Interviewer: The target is the KEOPS complex Pcc1-like subunit from Thermoplasmata: MQAIFNLKFKSKEQAEIILKALSPEINKYIPKTKIEITQKEEDIILSITSSQISSLRAACNSYLRWIYTAISVSEIQQ

The starting nanobody, numbered sequentially, is: QVQLQESGGGLEQPGGSLRLSCATSGVVSETLAMGWYRQAPGKQRELVATFNALGRINYADFVEGRFTISRDNAKNTVYLQMNGLRPEDTAVYYCHAFLSPGNTRTYRHYWGQGTQVTVSS

In silico complex, binder last:
């Protein structure tokens, strides 16, 4: 089972800030789950693969919530 | 290919100390986070200590100031100084990194094979 999110940011610089704001303490160890994040200029592609639906949901919620928070902070401080 | 190798585990007495090391091999483009997790028998793997690309360090509450994470950025090497060891610290300790290898911009979680820490009761 896989979820793919393509997130477009205002600039390459904003996308880089968002990536660096990701914190592993927010992403609990999620068994049988593969996370890939690819940056292409102002785009971030988040790919989440898991064999367990509960793990997929947990990973999606965790990463999207953190990305949303990081965007909010970056827009105040730019 | 990127690999993480832990070392420094072993048997210790309560109140004793151990220093764990994690060496990164392979070509790394960028590291966004690196740190330590642990897993005791029958328990879920849990965060112990980590830092991110912005230099922020975070410890799990159970660390209670007993452990210190440090790094050598030039070598992508991370250390965990463990003091005041307790029997409940007995676990396999895993090095963790969230990084992009070589000439990619694709970030993944990487895990070592683990090193056993045993604190006798």
């Amino acid at each position: 089972m896989q979820a793919i999110f393509n997130l477009k940011f205002k600039s390459k610089e904003q996308a880089e800030i968002i990536l660096k704001a990701l914190s592993p303490e927010i992403n609990k160890y999620i068994p049988k789950t593969k996370i890939e994040i690819t940056q292409k200029e102002e785009d971030i592609i988040l790919s989440i693969t898991s064999s367990q639906i509960s793990s997929l949901r947990a990973a999606c919620n965790s990463y999207l919530r953190w990305i949303y928070t990081a965007i909010s902070v970056s827009e105040i401080q730019q | 290919q990127v690999q993480l190798q832990e070392s420094g585990g072993g048997l210790e007495q309560p109140g004793g100390s151990l220093r764990l090391s994690c060496a990164t091999s392979g070509v790394v483009s960028e590291t966004l986070a690196m740190g330590w997790y642990r897993q005791a028998p029958g328990k879920q793997r849990e965060l112990v200590a980590t830092f991110n690309a912005l230099g922020r360090i975070n410890y799990a509450d159970f660390v209670e100031g007993r452990f210190t994470i440090s790094r050598d950025n030039a070598k992508n090497t991370v250390y965990l100084q463990m003091n005041g060891l307790r029997p409940e610290d007995t676990a396999v300790y895993y090095c963790h990194a969230f990084l992009s290898p070589g000439n990619t911009r694709t970030y993944r979680h990487y895990w070592g094979q683990g090193t056993q820490v045993t604190v006798s009761s």

Designer: All structures and binding changes here are computational predictions, not measurements.

Interviewer: What do N52F in the nanobody's CDR2 and R105S in CDR3 do?

Designer: The variant ranks far lower. The pose changes: position 52, formerly grazing target L22, now meets T69 and V73, and S105 loses arginine's hydrogen bonds to target Q39. The bulky ring may favor another surface.

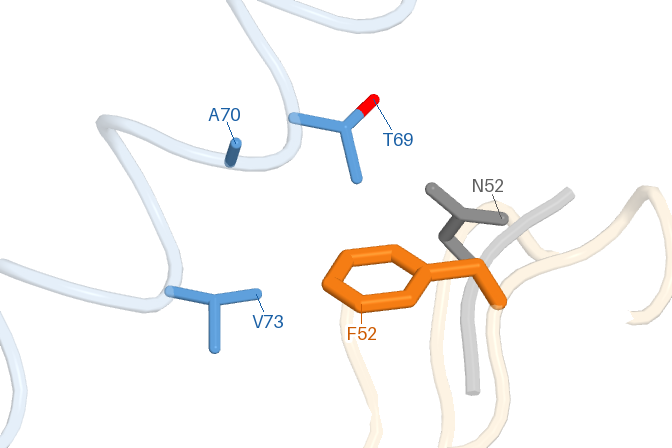
N52F near T69 and V73, with the old binder laid onto the new pose (old side chain gray, new orange, target blue). The close-ups each come from a single predicted structure, whose polar contacts are dashed; the discussion ignores those that don't recur across predictions.

Interviewer: And N58Y in CDR2, with R105N?

Designer: By the model, this is more likely to bind, and it becomes the working design. Y58 trades a hydrogen bond to target E25 for packing on P24, a natural partner for an aromatic ring. N105 keeps the backbone pairing with target Q39, while binder N52 gains a hydrogen bond to target L22's backbone.

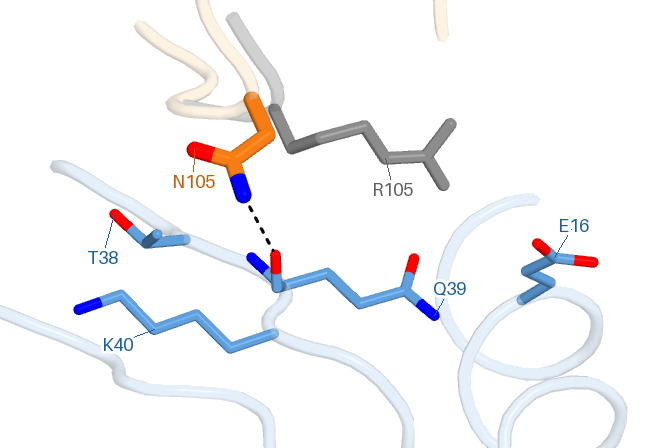
R105N beside target T38 and Q39.

Interviewer: What about L32F in CDR1, plus N52A?

Designer: That ranks far below the working design. F32 still touches target L19 and K20 but loses L22, and alanine's side chain cannot make N52's hydrogen bond. Either loss could loosen the hold around L22.

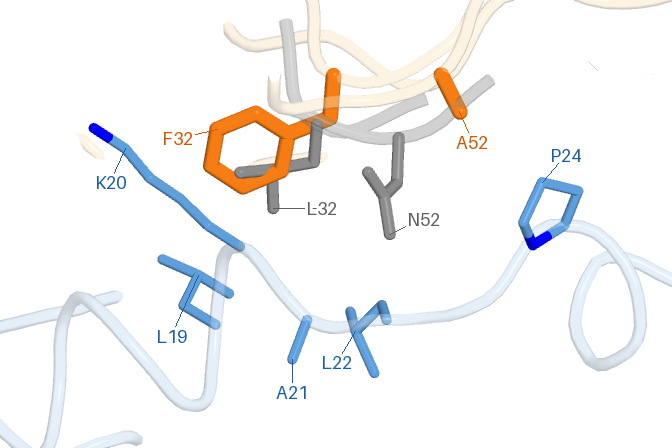
L32F and N52A near target L19, K20 and L22.

Interviewer: A53E in CDR2 and R108D in CDR3?

Designer: Binding is far less likely, by the model, and no reliable pose emerges. A53 had rested against target K20, and R108 formed a salt bridge with target E36. Aspartate would put like charges together, a plausible cause.

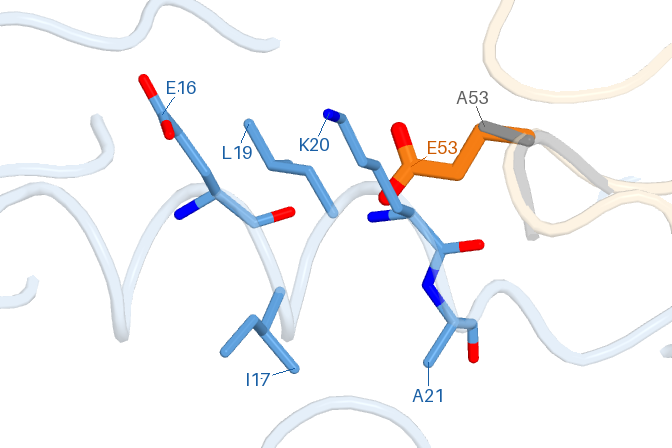
A53E near target K20, with the variant laid onto the earlier pose.

Interviewer: How do L32N and Y58A fare?

Designer: They rank lower. N32 hydrogen-bonds to target L19's backbone but gives up leucine's packing on L19, K20 and L22. A58 leaves target P24 and only brushes E25. The new bond apparently cannot repay the lost nonpolar contact.

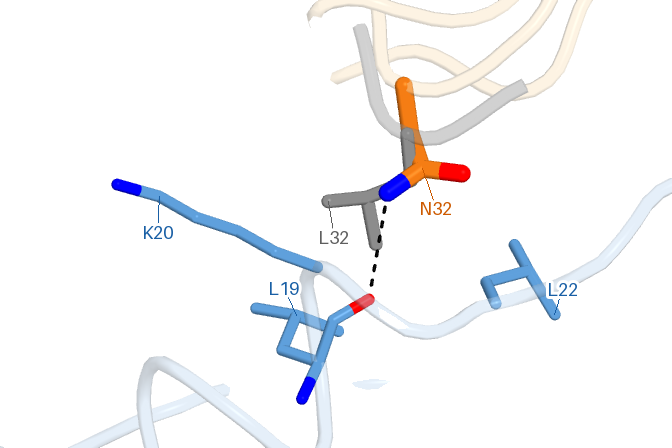
L32N beside target L19, K20 and L22.

Interviewer: Suppose we combine L32I and A33S in CDR1 with Y107M in CDR3?

Designer: The ranking falls sharply. I32 retains only target K20, perhaps because it branches closer to the backbone than leucine. S33 turns a faint contact with target N27 into a hydrogen bond. M107 keeps the backbone pairing with target I37, but its side chain shifts from I37 to L19.

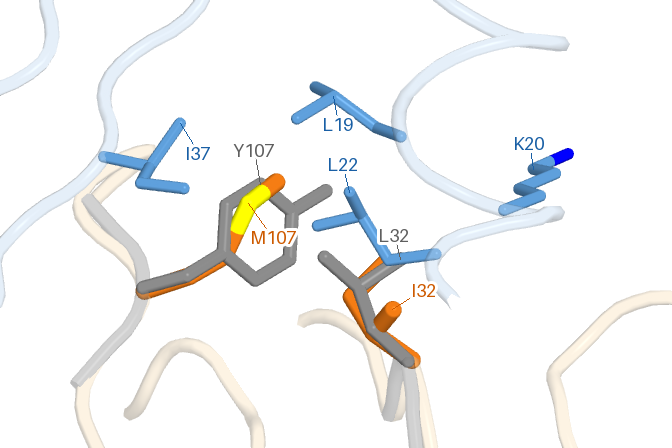
Y107M and L32I among target L19, K20 and I37.

Interviewer: And A53S with the CDR3 edits T106V and Y107F?

Designer: This variant is less likely to bind, by the model. S53 scarcely reaches target K20. V106 stays against target E36 but lacks threonine's hydroxyl for bonding to T38. F107 preserves the I37 contacts and adds L19, so the cost may lie with the other edits.

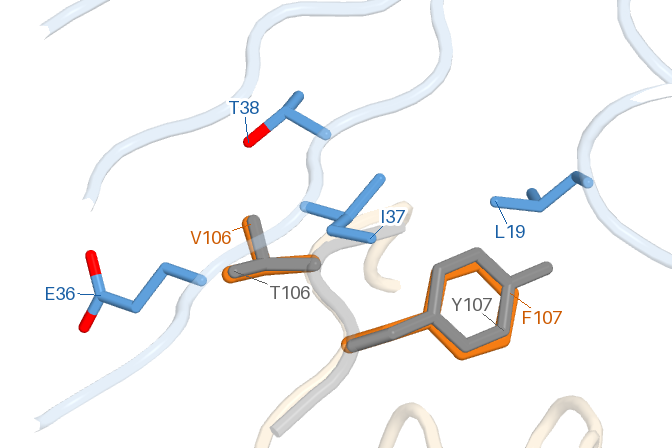
Y107F and T106V near target L19, E36, I37 and T38.

Interviewer: What happens with Y107N, R108H and H109Y, all in CDR3?

Designer: It ranks far lower. N107 keeps the backbone pairing but stops packing on target I37. H108 reduces the salt bridge with target E36 to a hydrogen bond. Y109 retains histidine's contacts with target I35 and Y63 and adds a bond to N27. Extra hydrogen bonds seem a poor exchange for packing and charge.

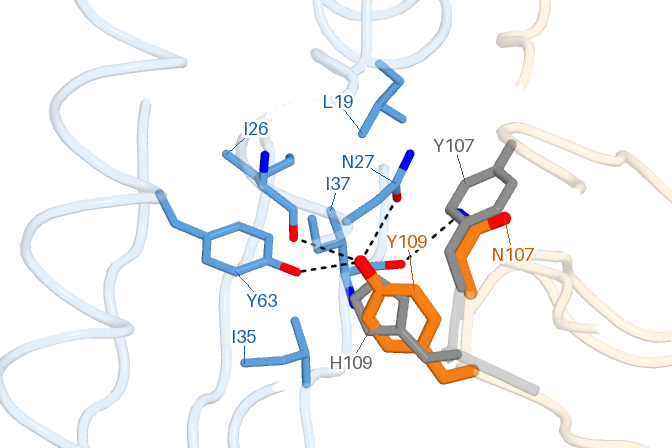
H109Y and Y107N near target N27, I37 and Y63.

Interviewer: L32V together with N105G?

Designer: The model makes binding much less likely. The shorter V32 keeps target K20 but loses L19 and L22. G105 still pairs with target Q39's backbone, though asparagine's additional bond is gone, and glycine may make the loop floppier.

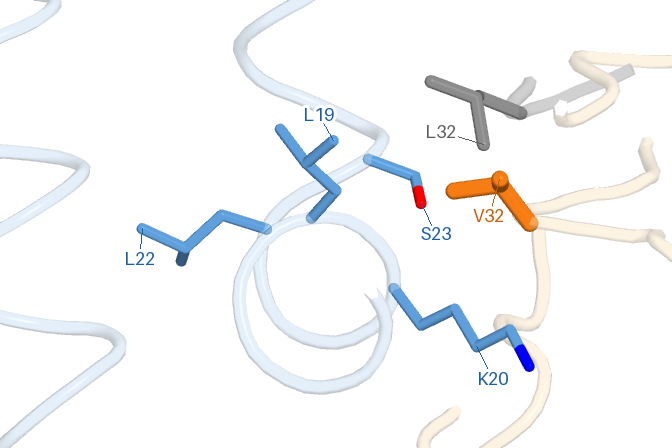
L32V near target L19, K20 and L22.

Interviewer: Where do A33V and H109N land?

Designer: They rank higher, giving a new working design. Where alanine hardly met target N27, V33 packs on W66, a good match for a nonpolar side chain. N109 releases target I35 but keeps the hydrogen bond to Y63. Binder Y37 and T50 gain bonds to the target backbone at K28 and P24, although some L22 packing disappears.

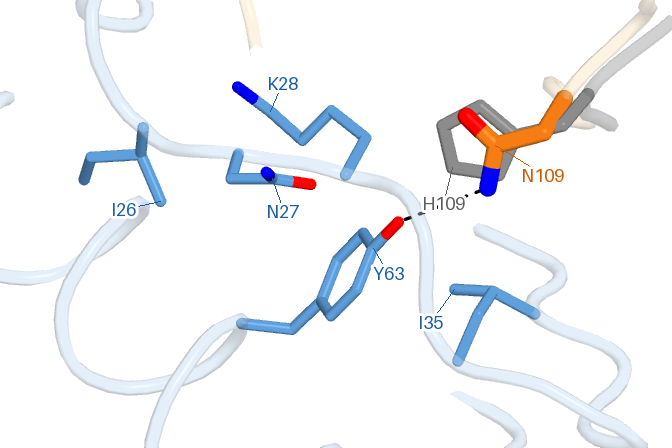
H109N near target I35 and Y63.

Interviewer: What about glutamines: A53Q and L54Q in CDR2, plus T106Q?

Designer: The variant ranks much lower. Q53 still meets target K20, but Q54 abandons leucine's packing on K20 and A21. Q106 loses the T38 bond and only skims target E36. The pose shifts and the W66 contacts vanish. Glutamine may be too polar for position 54.

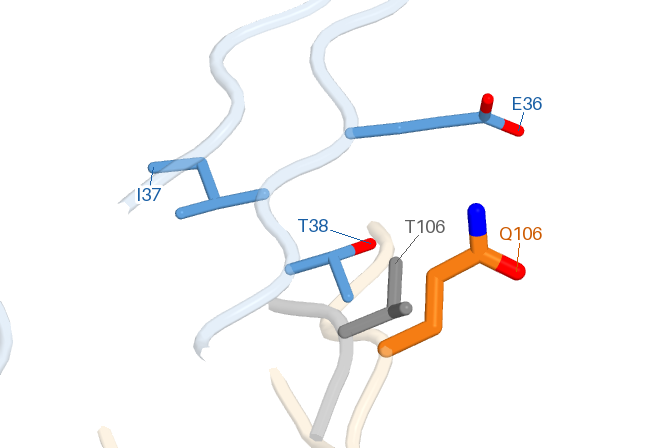
T106Q beside target E36, I37 and T38.

Interviewer: And L54W, Y107L and N109S?

Designer: By the model, it is far less likely to bind. The old residues touched target K20 and A21, L19 and I37, and Y63, respectively. With no dependable pose for the variant, contacts cannot show which edit is responsible.

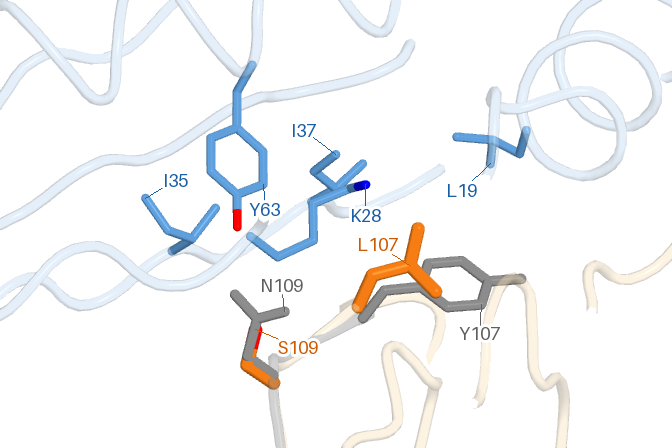
Y107L and N109S near target I37 and Y63, with the variant laid onto the earlier pose.

Interviewer: How does A53Y pair with L54M?

Designer: Together they rank lower. Y53 keeps target K20, but M54 loses hold of K20 and A21. The pose moves, taking binder V33 off target W66. Tyrosine may be too large for alanine's spot.

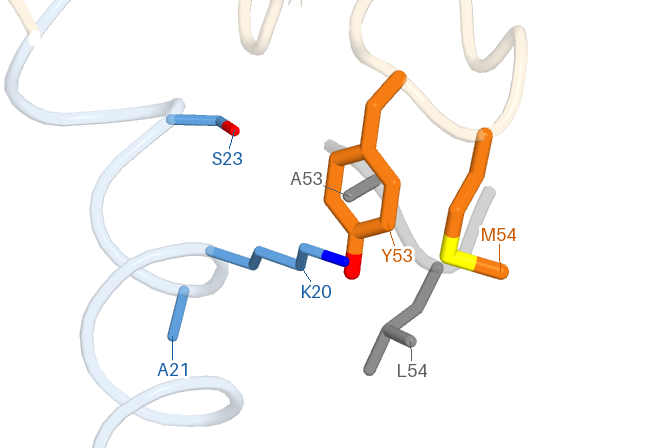
A53Y and L54M beside target K20 and A21.

Interviewer: What comes of L32Q and Y58D?

Designer: A steep drop in rank. Q32 only grazes target L19 and K20, where leucine packed. D58 leaves target P24 and E25 and just brushes N27, and the pose shifts. Both edits remove nonpolar surface, and E25 may repel the aspartate.

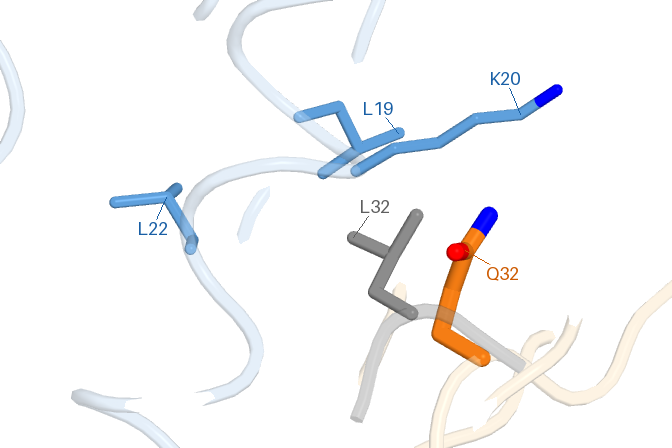
L32Q near target L19 and K20.

Interviewer: And L54M with N105R and T106I?

Designer: This is more likely to bind, by the model, and becomes the working design. Here, beside A53, M54 preserves the packing on target K20 and A21. R105 keeps the backbone pairing and also lies against target Q39. I106 stays on target E36 without the T38 bond, so that bond appears dispensable. No edit can be credited alone.

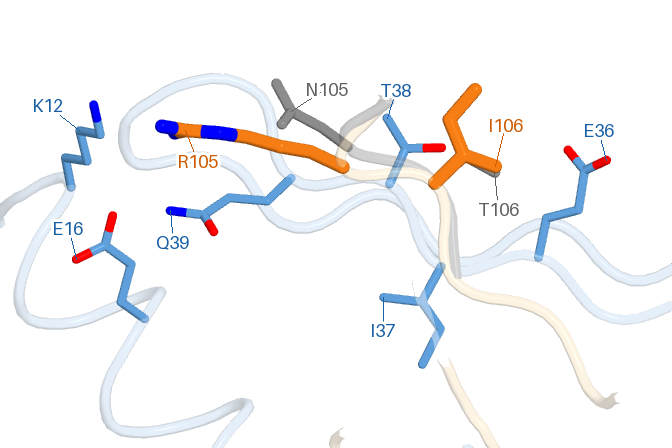
N105R and T106I near target E36, T38 and Q39.

Interviewer: What about R56H in CDR2 and F98Y in CDR3?

Designer: It ranks far lower. H56 largely loses arginine's contact with target P24. Y98 keeps target I37 but swaps W66 for L22, and binder V33 also leaves W66. The added hydroxyl may suit that nonpolar patch poorly.

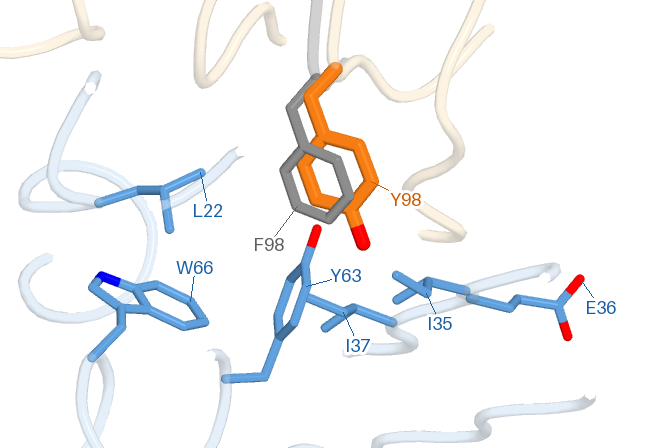
F98Y among target L22, I37 and W66.

Interviewer: Which design comes out best overall?

Designer: The one carrying A33V, L54M, N58Y, T106I and H109N, with R105 restored. It ranks far above the start, with a confidently predicted interface: QVQLQESGGGLEQPGGSLRLSCATSGVVSETLVMGWYRQAPGKQRELVATFNAMGRIYYADFVEGRFTISRDNAKNTVYLQMNGLRPEDTAVYYCHAFLSPGNTRIYRNYWGQGTQVTVSS

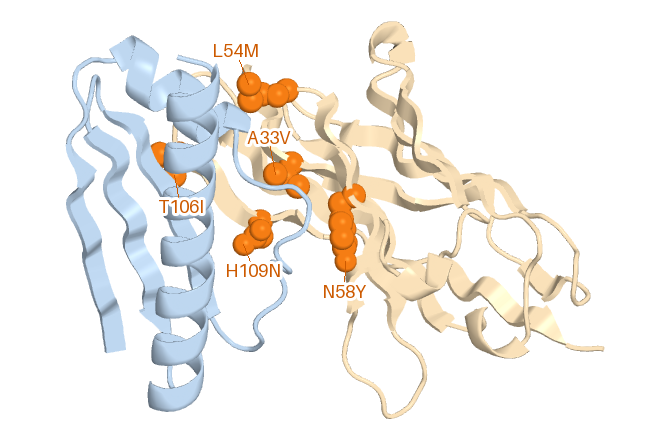
The final complex, target pale blue and binder pale orange, with side chains that differ from the start as orange spheres.

Interviewer: So what does this target want from a binder?

Designer: Edits always came in groups, so single-position lessons are inferences. The predictions favor nonpolar contact with the target's L19–A21 helix: leucine at binder position 32, alanine at 53, and leucine or methionine at 54. They favor V33 and F98 against target W66, and R56 and Y58 against P24, with N52 bonding to L22's backbone.

In CDR3, they favor backbone pairing from 105 and 107 to target Q39 and I37, an aromatic side chain at 107, a positive charge at 108 facing E36, and a hydrogen bond from 109 to Y63.

They disfavor replacing L32, bulk at 52 or 53, acidic residues at 58 or 108, and trading away nonpolar packing simply to add hydrogen bonds.